The target is subunit B of a class III extradiol ring-cleavage dioxygenase from Eurotiales fungi; the chain used here may be only one domain of it. The binder is a 64-residue minibinder. Every structure and every binding outcome on this page was computed, and nothing was tested in the lab.

Target sequence: MGVMTRITHAAEVVRLENRLNVPIVQVSLYANEDADAHYRLGQILESLRDEGILIIGAGMAVRNTADYRATKATDQGMPYTVTFEKALTETITAKPAERQAKMDALLKRHDTRDVHPTFNHLLPTHIAAGAAGLDVGKKLWDLPEGGINWAQYRFGTV

Starting design: MKRIIIFTDDDDKITVDDDGIIIIQYAPNARARLRVSDDGDVTIRFVSDDPDVPPEGITKVKPR

In the starting model, the binder's first strand (residues 3 to 8) made backbone hydrogen bonds to two stretches of the target, Pro23 to Val27 and Leu54 to Ala58. Along it, binder Ile4, Ile6 and Phe7 met nonpolar target residues such as Val22, Ile24, Ile56 and Ile127. Elsewhere, binder Tyr26 and Phe46 lay against target Trp150, Glu56 touched target Trp141, and Arg64 at the C-terminus formed salt bridges with target Glu46 and Asp50. Each variant below was compared with the best design so far, called the baseline.

## R3A/D10P/G57P

This variant changed one residue in the first strand and two in loops. Computed binding went up, and it became the new baseline. Binder Arg3 had touched target Val25; Ala3 gave that up but kept the backbone hydrogen bonds with Leu54. Asp10 had a hydrogen bond to target Ser28, which Pro10 replaced with simple contact. Gly57 had touched nothing consistently, whereas Pro57 rested on target Trp141. A nonpolar ring beside a tryptophan is a plausible gain, but the three changes were not separated.

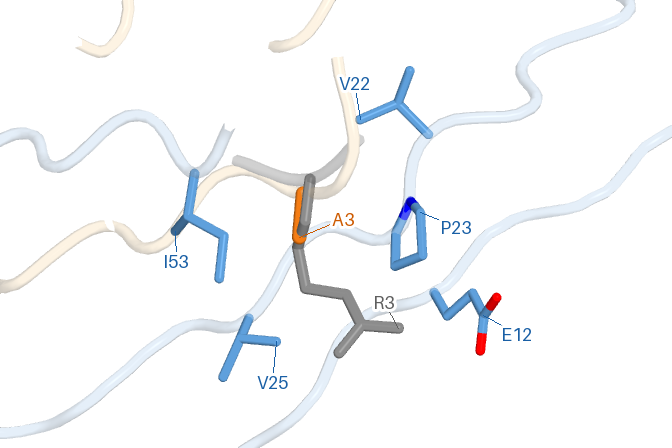
R3A in close-up, with the old side chain in gray, the new one in orange and target Glu12, Val22, Pro23, Val25 and Ile53 in blue. Only one of the repeated predictions is pictured each time, with dashes for its possible hydrogen bonds; the text follows the consensus of the predictions, so the two can differ.

## A3R/P10D/Y26F

Here two positions returned to their starting residues, and Tyr26, in the third strand, lost its hydroxyl. Computed binding went down, so the baseline stayed. Arg3 regained target Val25, while Asp10 had only marginal contact with Ser28. Phe26 still met target Met60, added Ala58 and Gly59, and kept its backbone hydrogen bond to Arg63. Binder Lys2 lost its salt bridge with target Glu51. The drop cannot be assigned to any one change.

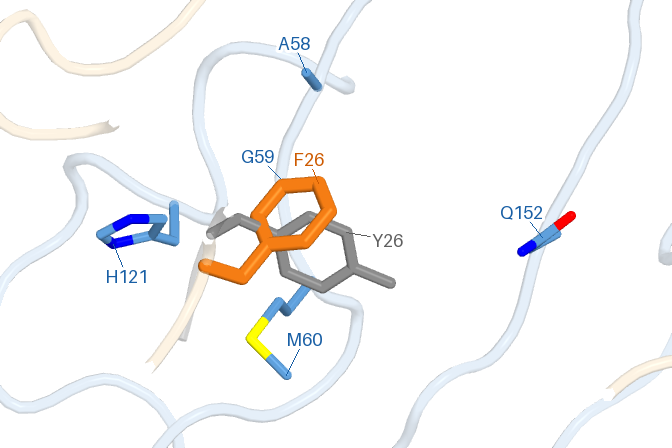
Y26F in close-up, with target Ala58, Gly59, Met60, His121 and Gln152.

## F7W

Phe7 sits in the first strand, in a nonpolar pocket formed by target Val27, Leu45, Ile55 and Ile127. With tryptophan there, computed binding was about the same, and the baseline was kept. Trp7 held all of those contacts and both backbone partners, Ile56 and Ala58, and also reached target Leu41. The pocket probably accepts either large aromatic side chain.

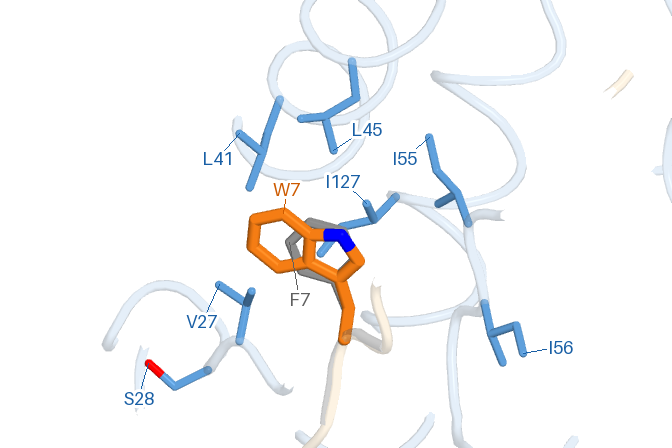
F7W in close-up, with target Val27, Ser28, Leu41, Leu45, Ile55, Ile56 and Ile127.

## R64A

This change removed the charged side chain of the binder's last residue. Computed binding went down, and the baseline did not move. Arg64 had formed salt bridges with target Glu46 and Asp50, despite lying close to the like-charged Arg49. Ala64 made no lasting contact with the target. Losing a positive charge that faced two acidic residues is the likely reason.

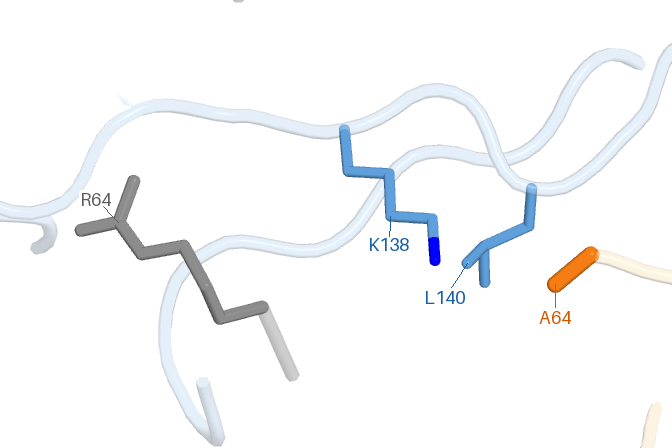
R64A in close-up, the old binder laid onto the new pose, with target Lys138 and Leu140.

## G20D/L34E/E56R

All three changes put a charged side chain on the binder: two in strands, one in the loop near the target's tryptophans. Computed binding fell, leaving the baseline in place. Asp20 gained a salt bridge with target Arg19, and Arg56 gained one with target Glu145 while exchanging Trp141 for Leu143 and Trp150. Glu34, however, lost the contact Leu34 had made with target Ile56, and the whole pose shifted. Burying less nonpolar surface may have outweighed the new charge pairs, though the changes were not tested singly.

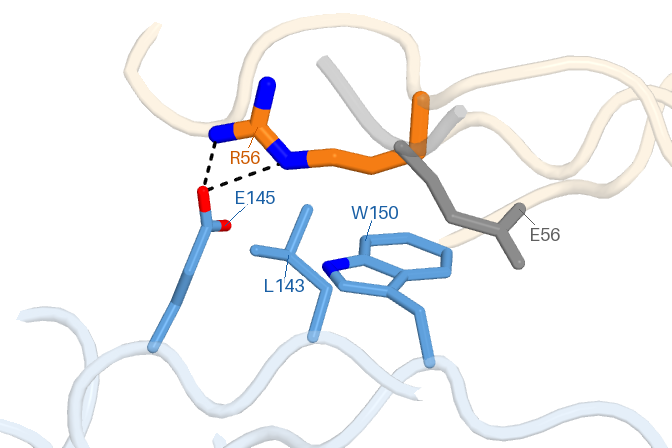
E56R in close-up, the old binder laid onto the new pose, with target Leu143, Glu145 and Trp150.

## K2F/I4E/D9V

This variant altered the loop before the first strand, the strand itself and the loop after it. Computed binding went down by a wide margin, and the baseline stood. Before the change, Lys2 had a salt bridge with target Glu51, Ile4 sat among Val22, Leu54 and Ile56, and Asp9 had a hydrogen bond to Asn120. The variant's predicted pose was too uncertain for its new contacts to be read. A charged Glu4 among those nonpolar residues is a probable contributor, but only one of three.

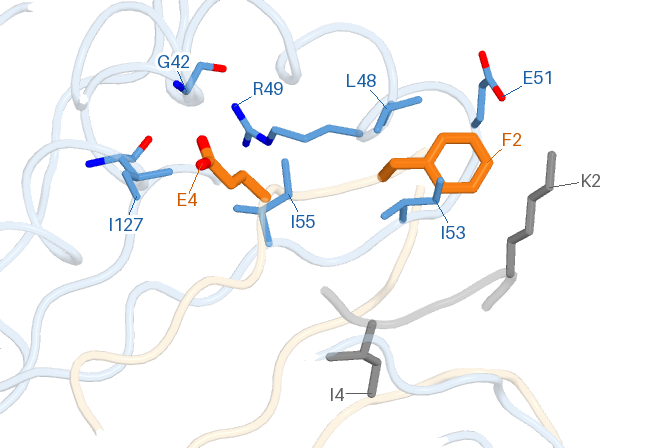
I4E and K2F in close-up, the variant laid onto the earlier design's pose, with target Gly42, Leu48, Arg49, Glu51, Ile53, Ile55 and Ile127.

## I6L

Ile6 lies mid-strand, against target Ile56 and bonded through its backbone to Val25 and Val27. Changing it to leucine sent computed binding down; the baseline was unchanged. Leu6 kept all of this and even added target Ile24, while Lys2, at a distance, lost its salt bridge with Glu51. The contacts at position 6 do not explain the drop.

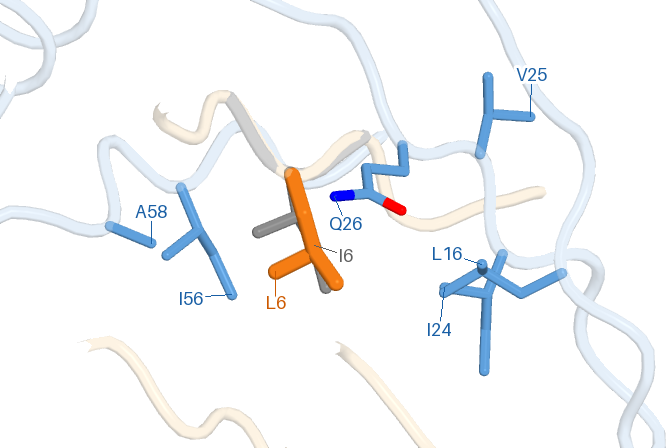
I6L in close-up, with target Leu16, Ile24, Val25, Gln26, Ile56 and Ala58.

## K2R/A30K/K62F

These changes fell in the N-terminal loop, the fourth strand and the C-terminal loop. Computed binding dropped sharply, and the baseline remained. Arg2 preserved the salt bridge with target Glu51 and the backbone bonds with Gly52, but not the contact with Ile53. Lys30 lost Ala30's contact with target Trp150, and Phe62 traded Val158 for Leu140. The pose also shifted, taking binder Glu56 away from Trp141. Which change did the damage is unknown.

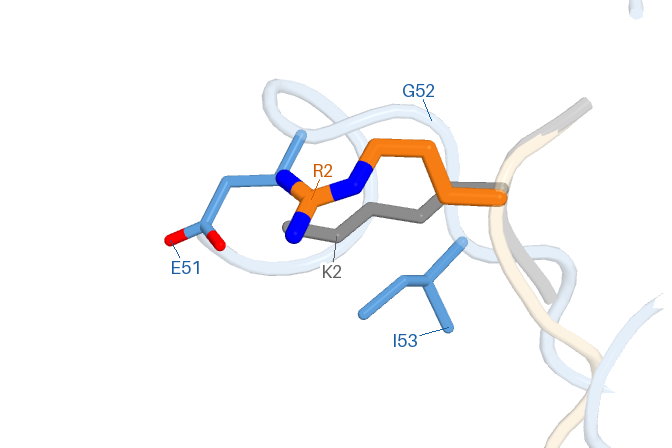
K2R in close-up, with target Glu51, Gly52 and Ile53.

## V61G

Val61, in the last strand, touched target Leu54 and Arg154. Replacing it with glycine lowered computed binding, so the baseline held. Gly61 kept neither contact, the pose shifted, and binder Asp9 and Asp12 both lost target His121. Glycine has no side chain to fill the space valine had occupied, which probably accounts for at least part of the loss.

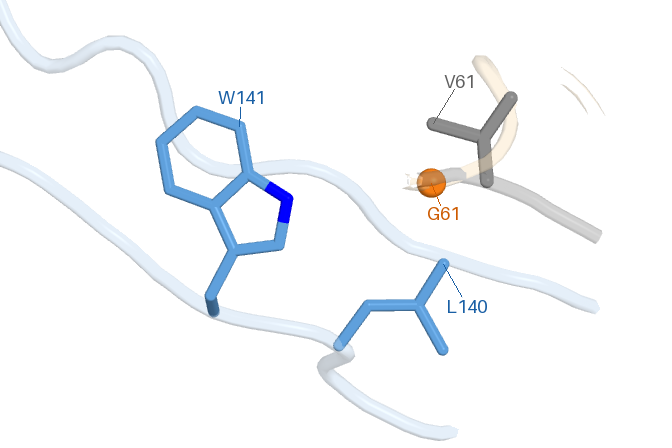
V61G in close-up, the old binder laid onto the new pose, with target Leu140 and Trp141.

## E56L

This single change replaced a charged loop residue with a nonpolar one. Computed binding rose, and the variant became the new baseline. Glu56 had touched only target Trp141; Leu56 met both Trp141 and Trp150. Binder Thr59 also gained a hydrogen bond to Trp141, while Pro63 lost its backbone hydrogen bond to Arg49. Leucine likely suits the two tryptophans better than a charged side chain does.

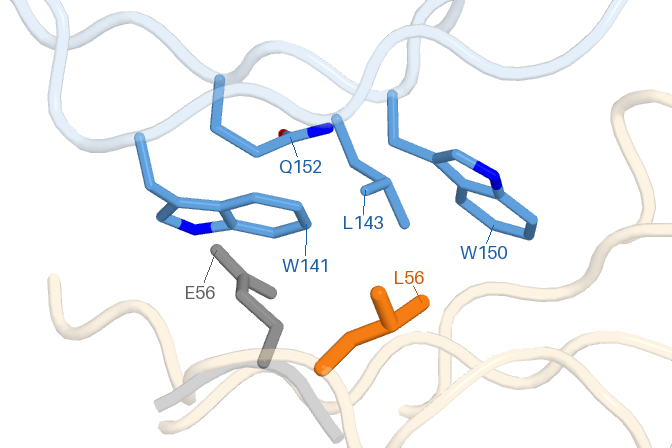
E56L in close-up, with target Trp141, Leu143, Trp150 and Gln152.

## I4A/D9H/V42I

One change trimmed the first strand, one altered the loop after it, and one enlarged a residue in the fifth strand. Computed binding went far down, and the baseline stayed. Ala4 kept its backbone bonds with target Pro23 and Val25 but lost Ile24, Leu54 and Ile56. His9 still reached Asn120 and His121, and Ile42 still touched Leu54. The missing nonpolar bulk at position 4 is the clearest loss, though it was not isolated.

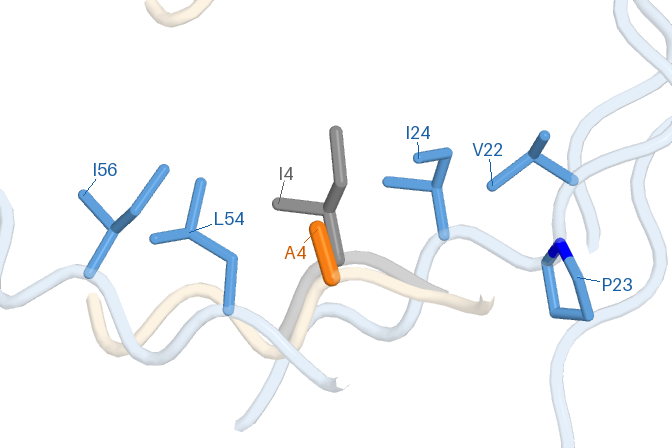
I4A in close-up, with target Val22, Pro23, Ile24, Leu54 and Ile56.

## I4F/I6V/V53N

Two first-strand residues changed size here, and a loop residue became polar. Computed binding was lower, and the baseline was retained. Phe4 kept Ile4's contacts and added target Val22; Val6 kept its own; Asn53 gained a hydrogen bond to target Glu145. Tyr26 lost its backbone hydrogen bond to Arg63. These mostly favorable contacts do not explain the result.

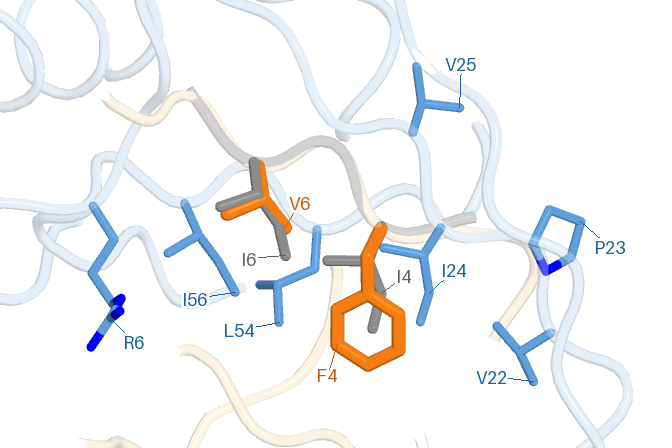
I4F and I6V in close-up, with target Arg6, Val22, Pro23, Ile24, Val25, Leu54 and Ile56.

## F46M

Phe46, in the fifth strand, lay against target Trp141, Trp150 and Gln152. Methionine left computed binding about level, and the baseline did not change. Met46 kept both tryptophans and lost only Gln152. It is probably enough that the side chain here is large and nonpolar; an aromatic ring does not seem essential.

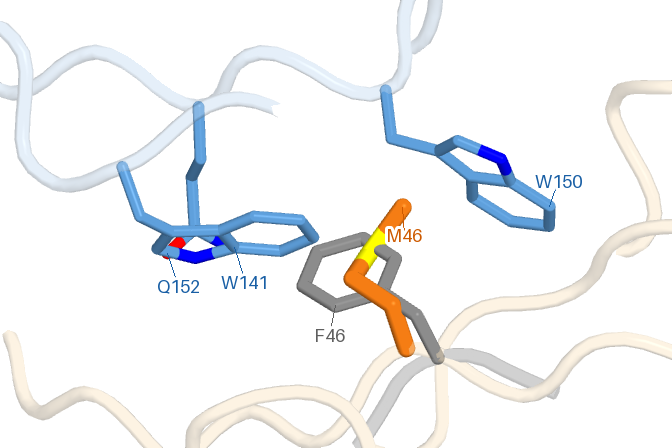
F46M in close-up, with target Trp141, Trp150 and Gln152.

## Y26W/S48P/P63Y

This variant changed two strand residues and one near the C-terminus. Computed binding went down steeply, with the baseline left as it was. Trp26 lost target Met60 and the backbone hydrogen bonds to Arg63 and His121, gaining Ala58 and a side-chain hydrogen bond to Gly59's backbone. Pro48 lost Ser48's contact with Trp150, while Tyr63 gained hydrogen bonds to the backbone of Gly52 and Ile53. Proline often disrupts strands, so Pro48 is a suspect, but the changes came together.

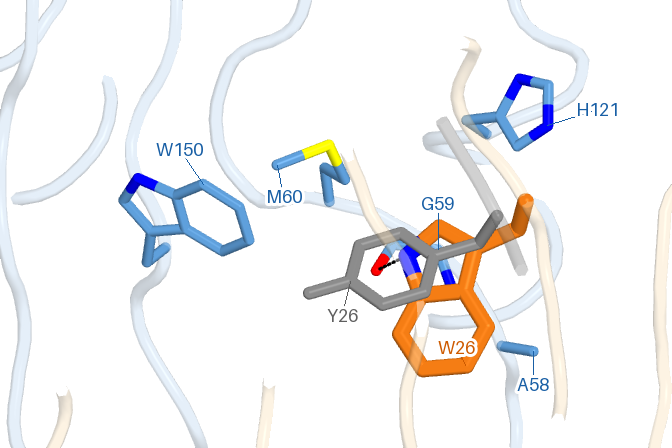
Y26W in close-up, with target Ala58, Gly59, Met60, His121 and Trp150.

## A27M

Ala27, in the third strand, only grazed target Met60 and Arg63. With methionine, computed binding stayed about the same, as did the baseline. Met27 made fuller contact with Met60 and Ile148, while neighboring Tyr26 lost Gly59. The extra nonpolar contact apparently added little overall.

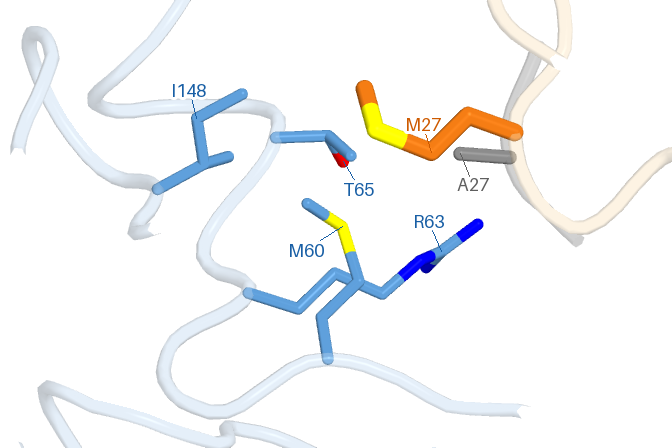
A27M in close-up, with target Met60, Arg63, Thr65 and Ile148.

## R64K

This change kept the positive charge at the C-terminus but altered the side chain carrying it. Computed binding went down, and the baseline persisted. Lys64 held its salt bridge with target Asp50 but lost the one with Glu46, along with the backbone hydrogen bonds with Arg49. Arginine's larger charged group may be better able to serve both acids.

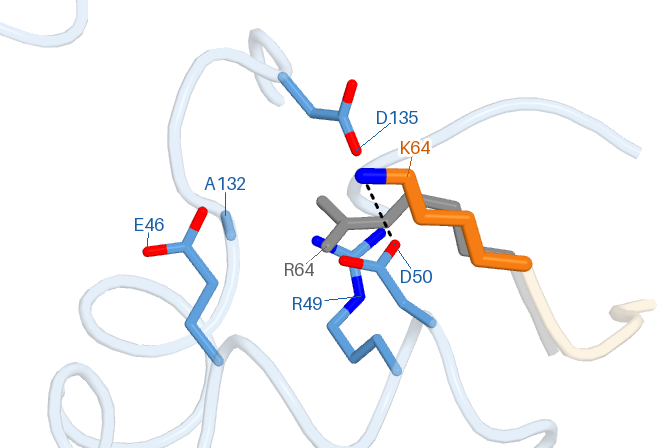
R64K in close-up, with target Glu46, Arg49, Asp50, Ala132 and Asp135.

## D50E

Asp50, in a loop, had a hydrogen bond to target Tyr68 and lay near the like-charged Glu145. Lengthening it to glutamate brought computed binding down, and the baseline was kept. Glu50 touched Tyr68 without the hydrogen bond. Elsewhere, Asp9 lost His121 and Tyr26 lost its backbone hydrogen bond to Arg63. The shorter acid seems to fit better here.

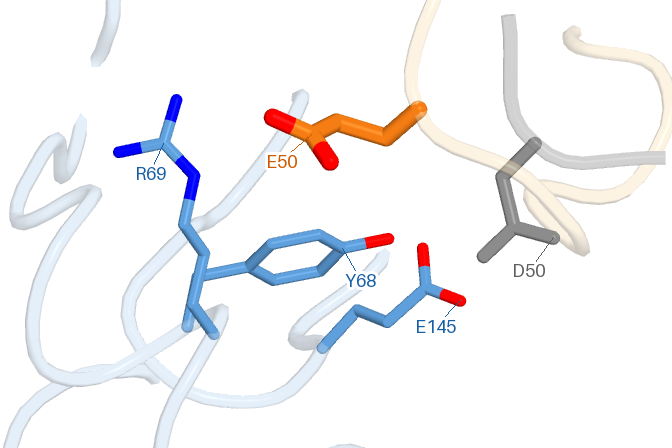
D50E in close-up, with target Tyr68, Arg69 and Glu145.

## P10G

Pro10, in the loop after the first strand, rested on target Ser28. Glycine there gave about the same computed binding, and the baseline stood. Gly10 had only slight contact with Ser28, and Phe7 lost Leu41. The proline's contact with Ser28 probably matters little.

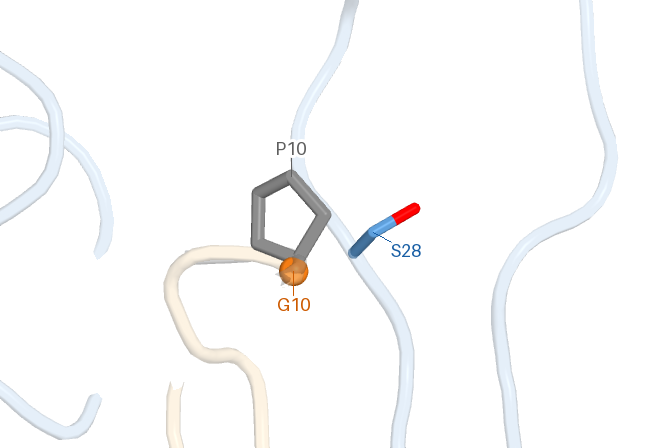
P10G in close-up, with target Ser28.

## Final design

The best design overall was the E56L variant, which also carries R3A/D10P/G57P. Its computed binding was far above that of the starting design.

Final sequence: MKAIIIFTDPDDKITVDDDGIIIIQYAPNARARLRVSDDGDVTIRFVSDDPDVPPLPITKVKPR

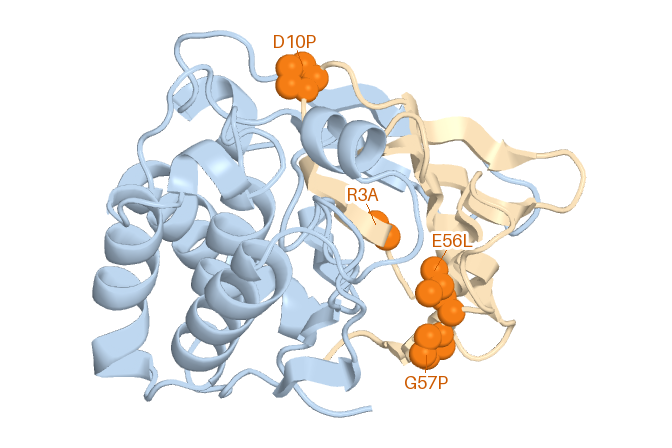
The whole final complex, with the target in pale blue, the binder in pale orange and the side chains that differ from the start as orange spheres.

## What this target wants from a binder

The predictions favor a first strand that bonds through its backbone to both target stretches, with nonpolar side chains facing the target. Isoleucine was the best residue tried at positions 4 and 6, although only I6L was tested alone. Position 7 wants a large aromatic, either phenylalanine or tryptophan.

Around target Trp141 and Trp150, the predictions favor nonpolar side chains: leucine at 56, and phenylalanine or methionine at 46. Proline at 57 came with the first improvement but was never isolated. Valine at 61 is worth keeping over glycine.

Charge pays where it has a precise partner. Arginine at 64, facing Glu46 and Asp50, did better than lysine or alanine, and aspartate at 50, beside Tyr68, did better than glutamate. Lys2's salt bridge with Glu51 is absent from the final model, so it looks optional.

Positions 10 and 27 tolerated the single changes tried. The predictions advise against placing charge among the nonpolar contacts and, more tentatively, against proline at strand position 48 or lysine at 30, since both were tested only in combination.